How can an antibody grip a surface where oily side chains lie among charges of both signs? This site on a DUF7739 domain-containing protein from Streptomyces combines helices bearing nonpolar, acidic and basic groups with a loop whose backbone offers hydrogen bonds. A binder has to cover the nonpolar parts while finding partners for the polar groups it takes out of water.

Target sequence: MGWSISHGGTCHGYSYSGVDELVHRCSGILTRRDLDRVKKVMRPGSGDAFKVKPKQAREVGEALVLAAGYLPPEWGDMARQIGQSALRAASANEPWMWS

Starting antibody Fv: VH: QVQLVQSGAEVKKPGASVKVSCKASGYDDDSYAVSWVRQAPGQGLEWMGVILGEGSANYAQKLQGRVTMTTDTSTSTAYMELRSLRSDDTAVYYCARPLSVNNYVWGQGTTVTVSS VL: DIQMTQSPSSLSASVGDRVTITCRASEDISLSVSWYQQKPGKAPKLLIYAASISLTGVPSRFSGSGSGTDFTLTISSLQPEDFATYYCQQNRNGPTFGQGTKLEIK

Structure prediction before any mutation:
């Protein structure tokens, strides 16, 4: 059970527990403001599919990529993969998809 | 405007310890991660380690066993203690922390001189 | 430890020149590179993270590129205030800095 995170034909799958653990690990790194932005997307409160607007995707993507430098490699690689997906959507001015 | 303010210069003898503080002043979004970097006179930058908000730290392998990093989130202050000082520990010591994706700030530096 | 080999170690250029500084990682670090500027007597300043993402307020003449093991910082039109030493840093695991590139203005 997990999320399918996608933009522009690139799709990555993550378990719900993996995404939640990544958010937890970011809580010791990011500012409260950036963490709140990440939580709003990555802890949405339901498993229902949703879209993230380009501006919000940029904010989350930049935060995740910044946090990745402070995480162990396996979590840092996950943060970068998710964050780059968000940044690609933002750069294209297109929705970032969670399903 | 957030600034990181470090404790003042230190002169130490070989074998002693030094503890440098790094306090966020001004507006702060309670960022928890603090990196420490040092620079010997005329030399490049050397990463020392990082302390995260939950208290876990990762140290440069060269310094493992001699360094301890701590943080006090209630006062927005991070500490770096370096023990068993040697003359080649003479350097300027910097703290740095992210305040947002668009604001990454450094302390002013703390000069530590190790001489007999 | 992942080693970062930076080149050149020093470089002289004129205002208006295009300047390129390179870093090579000892292993694949994907995009996990930051670039710093340091002026004499000052703390370093982060310019670019994740190989190519510039911080707010960094002049557009600074750009970063690369992935894997080879990375580049480019200054497209050198200005007098760009006199400084530049460092790359890998931050995938146990961050390490390159040796630095001292940029002097002719």
């Amino acid at each position: 059970m997990g999320w399918s995170i996608s933009h522009g034909g690139t799709c990555h799958g993550y378990s719900y527990s993996g995404v939640d653990e990544l958010v937890h690990r970011c809580s010791g790194i990011l500012t409260r403001r950036d963490l709140d932005r990440v939580k709003k997307v990555m802890r949405p409160g339901s498993g229902d599919a949703f879209k993230v607007k380009p501006k919000q995707a940029r904010e989350v993507g930049e935060a995740l990529v910044l946090a990745a430098g402070y995480l162990p490699p396996e979590w840092g690689d996950m943060a970068r993969q998710i964050g780059q997906s968000a940044l690609r959507a933002a750069s294209a001015n297109e929705p970032w998809m969670w399903s | 405007q957030v600034q990181l303010v470090q404790s003042g210069a230190e002169v130490k003898k070989p074998g002693a310890s030094v503890k440098v503080s790094c306090k966020a002043s001004g507006y702060d979004d309670d960022s928890y991660a603090v990196s420490w970097v040092r620079q010997a006179p005329g030399q490049g930058l050397e990463w020392m380690g990082v302390i995260l908000g939950e208290g876990s730290a990762n140290y440069a392998q060269k310094l493992q066993g001699r360094v301890t990093m701590t943080t006090d989130t209630s006062t927005s202050t991070a500490y770096m203690e370096l023990r068993s000082l040697r003359s080649d520990d003479t350097a300027v010591y910097y703290c740095a922390r992210p305040l947002s994706v668009n604001n990454y700030v450094w302390g002013q530096g703390t000069t530590v001189t190790v001489s007999s | 430890d992942i080693q970062m080999t930076q080149s050149p170690s020093s470089l002289s250029a004129s205002v208006g020149d295009r300047v390129t500084i390179t870093c090579r990682a000892s292993e694949d670090i994907s995009l996990s590179v930051s670039w710093y500027q340091q002026k004499p007597g000052k703390a370093p300043k982060l310019l670019i993270y994740a190989a190519s993402i510039s911080l707010t307020g960094v002049p557009s003449r600074f750009s970063g590129s690369g992935s894997g093991t080879d990375f580049t910082l480019t200054i497209s039109s050198l200005q007098p205030e760009d006199f400084a030493t530049y460092y790359c840093q890998q931050n995938r695991n146990g961050p390490t800095f390159g040796q630095g590139t001292k940029l002097e203005i002719k």

Every structure here is a model of the binder with its target, and every outcome is predicted from such models rather than measured. Binder residues are marked HC for heavy chain or LC for light chain, and unmarked residues belong to the target. Numbering runs sequentially along each chain. Each variant is built on the baseline, the best design so far, and compared with it.

## Variant 1: HC 50

Does the variant with tyrosine in place of HC Val50 hold on to the target more tightly? The prediction says yes, and it becomes the baseline.

Valine at this CDR-H2 position rests against Tyr70. Tyrosine keeps that contact and adds a hydrogen bond to the Tyr70 backbone. Its longer reach and polar tip plausibly outweigh the contacts lost at HC Ala33 and HC Val101.

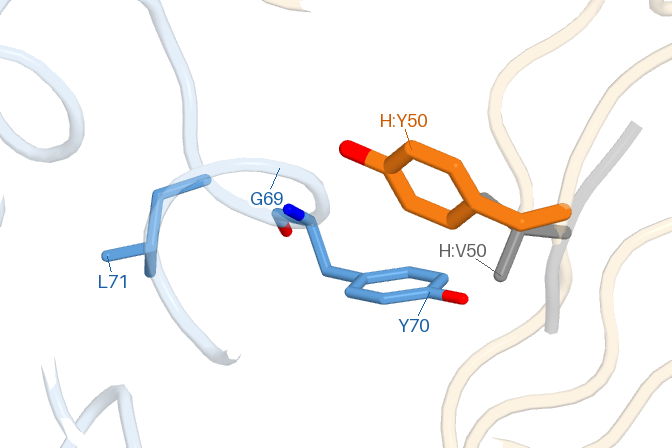
Tyrosine (orange) replaces HC Val50 (gray) beside target Gly69, Tyr70 and Leu71 (blue). Here and below, any dashes link polar atoms that lie close in one sampled model; the text follows the consensus of the predictions, so the two can differ.

## Variant 2: HC 50 and 52

Do lysine in place of HC Tyr50 and tyrosine in place of HC Leu52 impair binding? Yes, predicted binding is severely impaired, and the baseline stands.

No reliable complex emerges, so the new contacts are unknown. Lysine removes the ring that lay against Tyr70, and tyrosine adds bulk near Gly28 and Ile29. Either could be responsible.

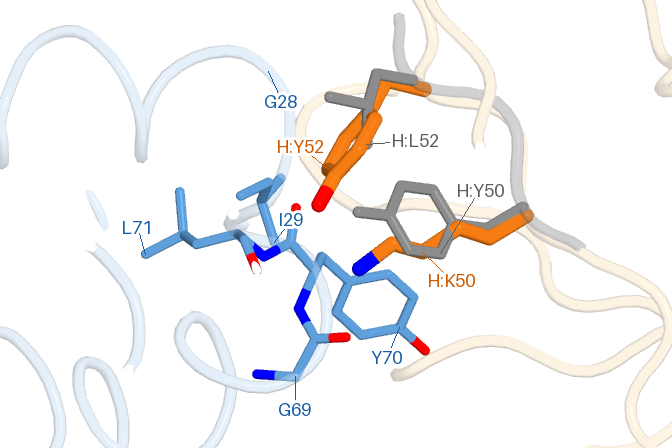
Lysine at HC 50 and tyrosine at HC 52 are laid onto the earlier design's pose near target Gly28, Ile29 and Tyr70.

## Variant 3: HC 32 and 102

What happens when the binder carries proline in place of HC Tyr32 and lysine in place of HC Asn102? Binding is predicted to improve greatly, and both mutations are kept.

The old residues only grazed the target. Proline in CDR-H1 now sits against Thr31, while lysine in CDR-H3 forms a salt bridge with Glu62. HC Ala33 and HC Leu52 also settle onto Ile29. A stiffer loop and a matched charge may both help, but their shares cannot be separated.

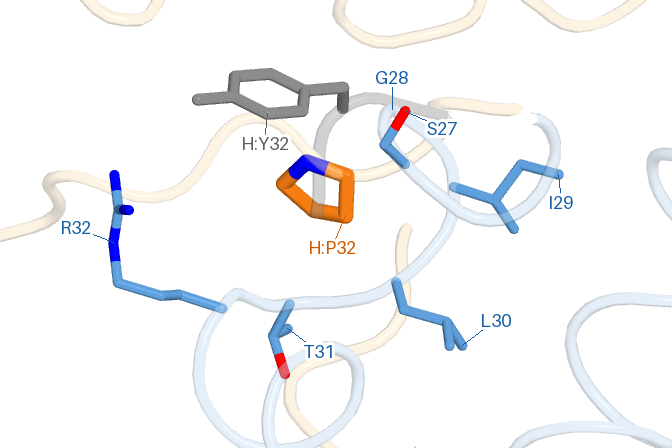
Proline replaces HC Tyr32 beside the target stretch from Ser27 to Arg32.

## Variant 4: HC 50 and 104, LC 32 and 49

What is the impact of phenylalanine in place of HC Tyr50, leucine in place of HC Tyr104, aspartate in place of LC Ser32 and histidine in place of LC Tyr49? Computed binding strength decreases, so none is kept.

Both HC mutations remove hydrogen bonds to Tyr70, and histidine touches Leu66 but no longer Val65. Aspartate turns a hydrogen bond with Arg80 into a salt bridge, which apparently does not offset the losses.

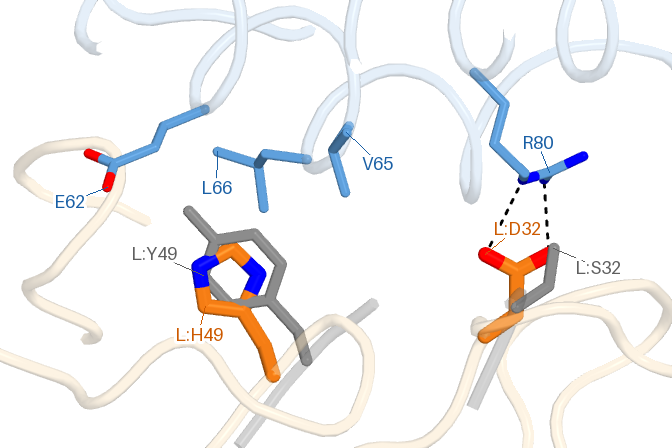
Histidine at LC 49 and aspartate at LC 32 appear with target Glu62, Val65, Leu66 and Arg80.

## Variant 5: LC 93

Consider tyrosine in place of LC Asn93. Does it raise, lower or preserve binding? It roughly preserves it in the model, and asparagine stays.

Both side chains lean on Pro73 from CDR-L3. Aromatic rings often stack well on proline, but here the ring seems to add little.

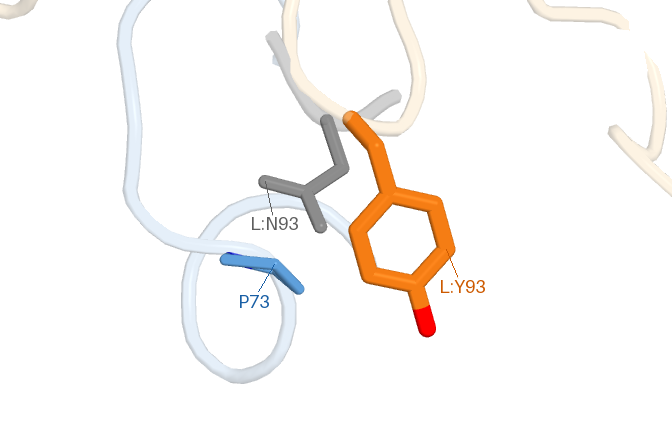
Tyrosine replaces LC Asn93 next to target Pro73.

## Variant 6: HC 52

How does aspartate in place of HC Leu52 affect complex formation? Complex formation is predicted to be disfavoured, so leucine remains.

Leucine in CDR-H2 makes a nonpolar contact with Ile29, whereas aspartate meets Gly28 instead. Losing that contact and partly burying a charge probably cost more than a new hydrogen bond from HC Glu54 to Ser27 returns.

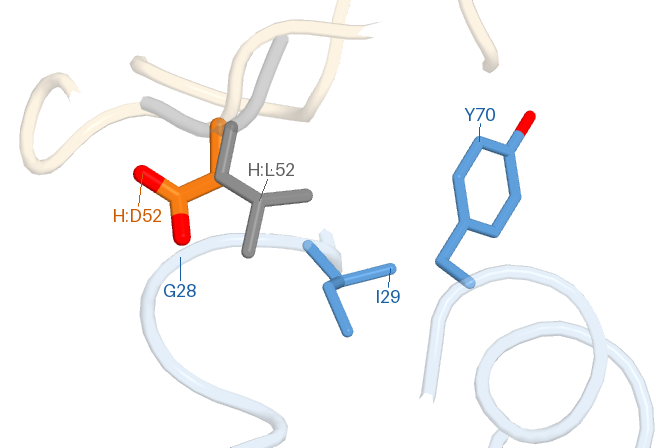
Aspartate replaces HC Leu52 near target Gly28, Ile29 and Tyr70.

## Variant 7: HC 104

Does phenylalanine in place of HC Tyr104 give a tighter hold on the target? Seemingly not; the predicted grip stays similar, and the baseline is unchanged.

Without its hydroxyl, this CDR-H3 ring loses a hydrogen bond to Tyr70 but lies against Leu66. The bond appears dispensable, at least when nonpolar contact replaces it.

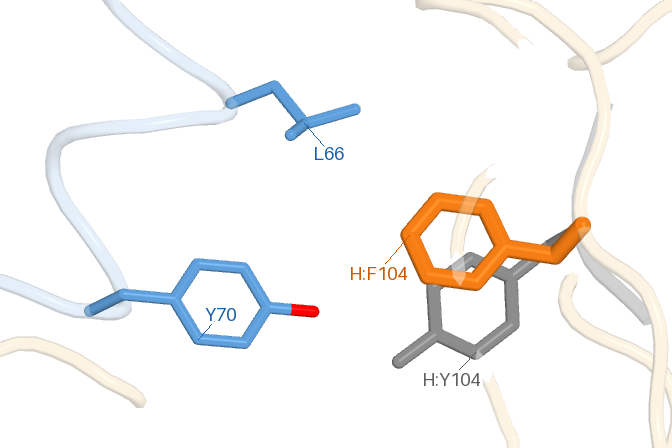
Phenylalanine replaces HC Tyr104 beside target Leu66 and Tyr70.

## Variant 8: HC 32 and 33

Do leucine in place of HC Pro32 and asparagine in place of HC Ala33 impair binding? Yes, modelled binding is impaired, and both are dropped.

Leucine fails to keep proline's contact with Thr31. Asparagine still bonds to the Ile29 backbone but loses alanine's close fit against that residue. HC Asp30 also lets go of Thr31 and Arg32, suggesting that compact residues help seat CDR-H1.

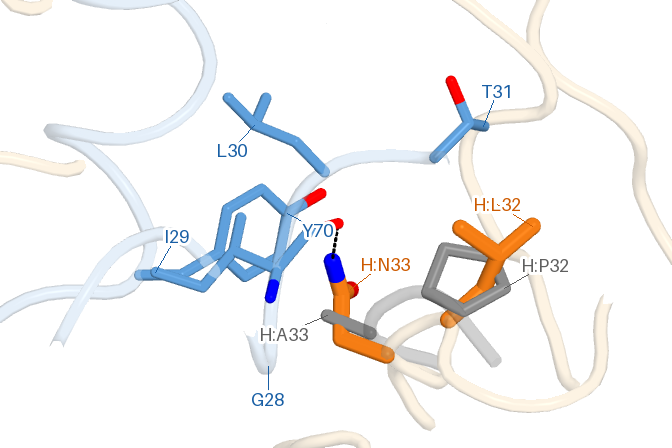
Leucine at HC 32 and asparagine at HC 33 appear with target Ile29, Thr31 and Tyr70.

## Variant 9: LC 49

What happens to binding with lysine in place of LC Tyr49? It is expected to deteriorate sharply, so tyrosine stays.

This framework tyrosine covers Val65 and Leu66, a nonpolar patch on a target helix. Lysine leaves both and hydrogen-bonds to the Glu62 backbone. A flexible, charged chain is probably a poor substitute for a broad ring on this surface.

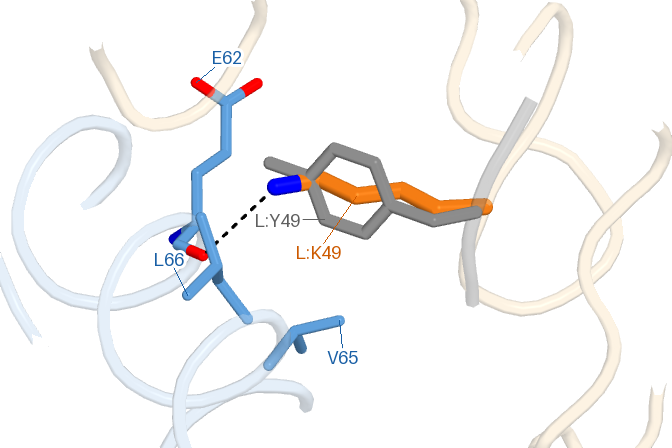
Lysine replaces LC Tyr49 near target Glu62, Val65 and Leu66.

## Variant 10: HC 100, LC 31, 52 and 92

What is the impact of aspartate in place of HC Ser100, serine in place of LC Leu31, aspartate in place of LC Ser52 and tyrosine in place of LC Arg92? Predicted binding strength increases, and all four join the baseline.

Arginine paired with Asp77 but sat near the like charge of Arg80. Tyrosine hydrogen-bonds to Asp77 and spreads across Pro73, Asp77 and Arg80. Serine largely gives up leucine's contact with Gln84, and neither aspartate engages the target firmly, although the HC Leu99 backbone gains a bond to Thr31. Tyrosine makes the most visible change, but that does not establish it as the cause.

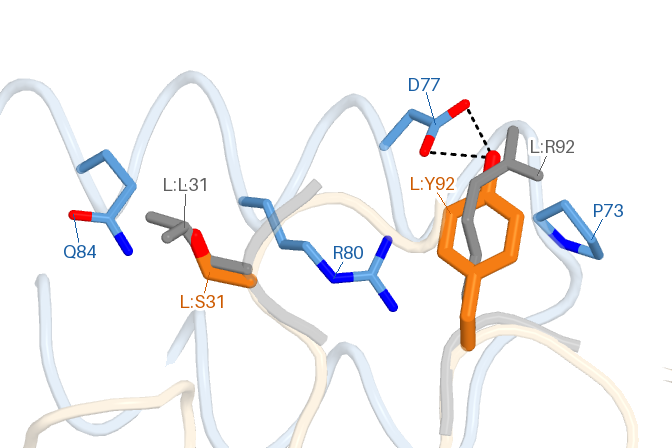
Tyrosine at LC 92 and serine at LC 31 appear with target Pro73, Asp77, Arg80 and Gln84.

## Variant 11: HC 52, 53 and 104, LC 92

Consider glutamine in place of HC Leu52, histidine in place of HC Gly53, valine in place of HC Tyr104 and aspartate in place of LC Tyr92. Do they raise, lower or preserve binding? They lower predicted binding greatly and are discarded.

The binder cannot be placed with confidence, so any explanation is tentative. Histidine might disturb glycine's backbone hydrogen bond with Gly28, and aspartate would bring a negative charge toward Asp77.

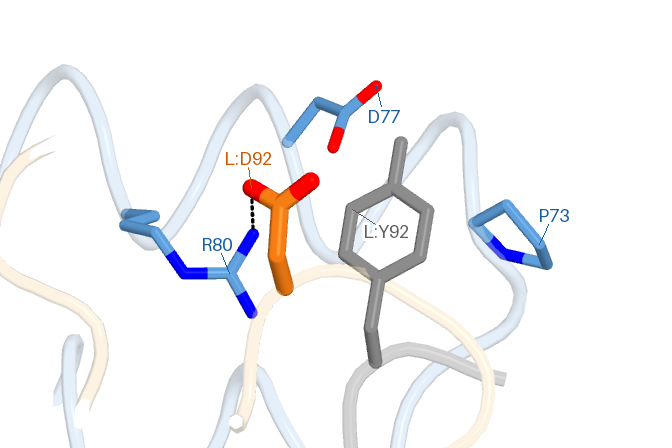
Aspartate in place of LC Tyr92 is shown with target Pro73, Asp77 and Arg80.

## Variant 12: LC 92 and 93

How do glutamate in place of LC Tyr92 and aspartate in place of LC Asn93 affect complex formation? It is predicted to be strongly disfavoured, and the baseline holds.

Glutamate forms a salt bridge with Arg80 but sits close to Asp77 and loses tyrosine's broad contact. Aspartate still touches Pro73, while LC Asn91 leaves Gly69. Lost packing and repulsion from Asp77 may both contribute.

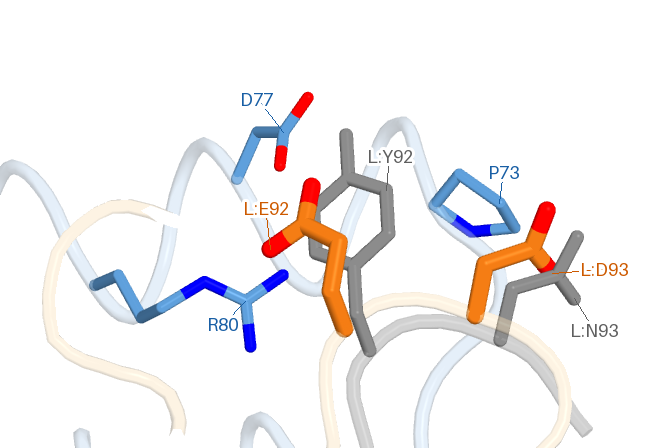
Glutamate at LC 92 and aspartate at LC 93 face target Pro73, Asp77 and Arg80.

## Variant 13: HC 52

Does the variant with glutamine in place of HC Leu52 hold on more tightly? Seemingly not; its modelled grip stays similar, and leucine is retained.

Glutamine keeps the Ile29 contact and also touches Gly28. Being neutral and longer than aspartate, it suggests that polarity is tolerated here if the side chain still reaches Ile29.

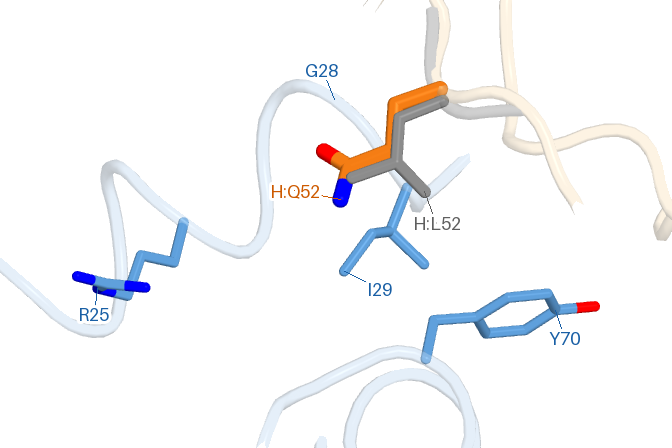
Glutamine replaces HC Leu52 near target Arg25, Gly28, Ile29 and Tyr70.

## Variant 14: HC 32, 52 and 100, LC 92

Do tyrosine in place of HC Pro32, asparagine in place of HC Leu52, serine in place of HC Asp100 and arginine in place of LC Tyr92 impair binding? Yes, computed binding is impaired, and none is carried forward.

Tyrosine loses proline's contact with Thr31, and asparagine meets Gly28 rather than Ile29. The backbone bonds from HC Ala33 to Ile29 and HC Leu99 to Thr31 also disappear. Serine remains peripheral, while arginine again pairs with Asp77 near Arg80. A poorer fit along the target loop is a plausible cause.

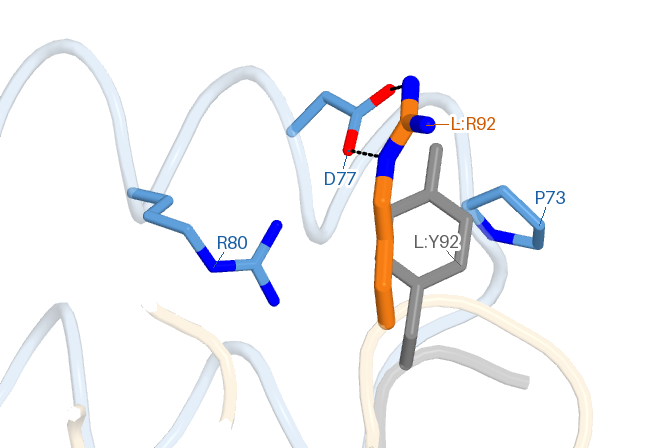
Arginine replaces LC Tyr92 beside target Pro73, Asp77 and Arg80.

## Variant 15: HC 50 and 104, LC 31 and 92

What happens with leucine in place of HC Tyr50, tryptophan in place of HC Tyr104, histidine in place of LC Ser31 and glutamate in place of LC Tyr92? Binding is predicted to deteriorate greatly, so the baseline stays.

The modelled complex is too uncertain to show contacts. Removing the tyrosines that bonded to Tyr70 and Asp77 could matter, as could the added bulk at the other positions.

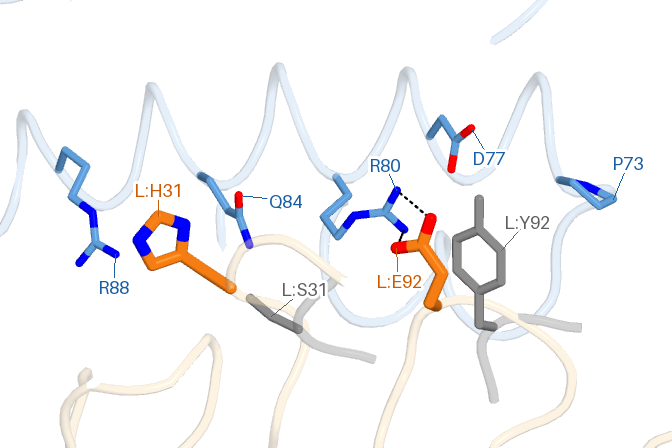
Glutamate at LC 92 and histidine at LC 31 are shown with target Asp77, Arg80, Gln84 and Arg88.

## Variant 16: LC 92

What impact does asparagine in place of LC Tyr92 have? Predicted binding strength decreases, and tyrosine is kept.

Asparagine hydrogen-bonds to Arg80 but gives up the bond to Asp77 and the ring's contact along the helix. It is probably too short to span this surface.

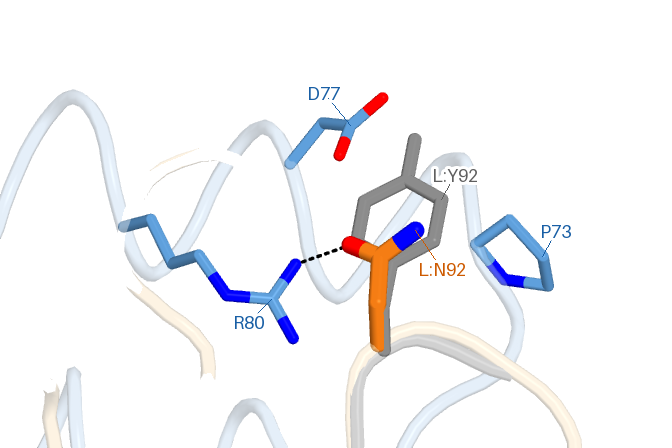
Asparagine replaces LC Tyr92 near target Pro73, Asp77 and Arg80.

## Variant 17: LC 92

Consider arginine in place of LC Tyr92 on its own. Does it raise, lower or preserve binding? It approximately preserves predicted binding, leaving the baseline unchanged.

Arginine's salt bridge with Asp77 seems to make up for tyrosine's contacts, despite nearby Arg80. Tyrosine alone therefore does not clearly explain the gain in variant 10, and the loss in variant 14 more likely comes from its HC mutations.

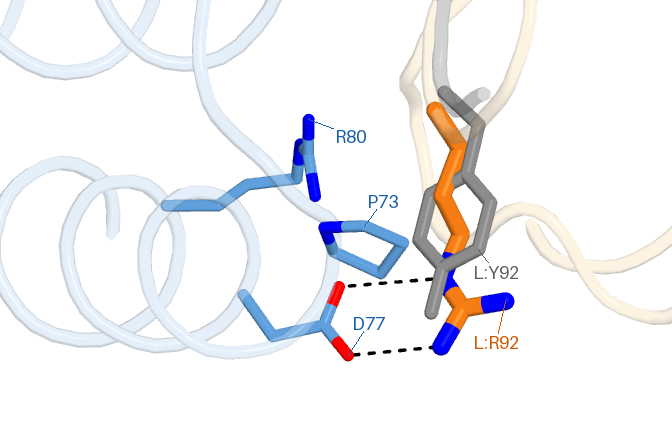
Arginine in place of LC Tyr92 faces target Pro73, Asp77 and Arg80.

## What this target wants

The best design is variant 10, predicted to bind far better than the start. It carries the new residues HC Pro32, HC Tyr50, HC Asp100, HC Lys102, LC Ser31, LC Asp52 and LC Tyr92.

Final sequence: VH: QVQLVQSGAEVKKPGASVKVSCKASGYDDDSPAVSWVRQAPGQGLEWMGYILGEGSANYAQKLQGRVTMTTDTSTSTAYMELRSLRSDDTAVYYCARPLDVKNYVWGQGTTVTVSS VL: DIQMTQSPSSLSASVGDRVTITCRASEDISSSVSWYQQKPGKAPKLLIYAADISLTGVPSRFSGSGSGTDFTLTISSLQPEDFATYYCQQNYNGPTFGQGTKLEIK

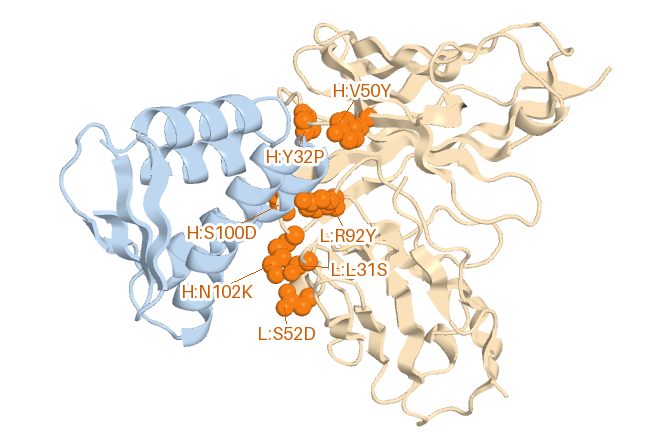
The final complex shows the target in pale blue and the binder in pale orange, with side chains that differ from the start as orange spheres.

Along the target loop, the predictions favour compact residues and backbone hydrogen bonds, as supplied by HC Pro32, HC Ala33 and HC Gly53. HC 52 suits a neutral side chain that reaches Ile29, such as leucine or glutamine. HC Lys102 complements Glu62, though its benefit is seen only together with HC Pro32.

On the helices, they favour tyrosine at HC 50 to cover and bond with Tyr70, and tyrosine at LC 49 over Leu66. LC 92 does best with a long side chain that engages Asp77, either tyrosine or arginine. There is some freedom at HC 104, which accepts phenylalanine, and LC 93, which accepts tyrosine.

The predictions argue against lysine at LC 49, aspartate at HC 52, larger residues at HC 32 and HC 33 together, and short or acidic ones at LC 92, although the acids are tested only alongside other mutations. A new salt bridge to Arg80 does not appear to repay the loss of existing packing and hydrogen bonds.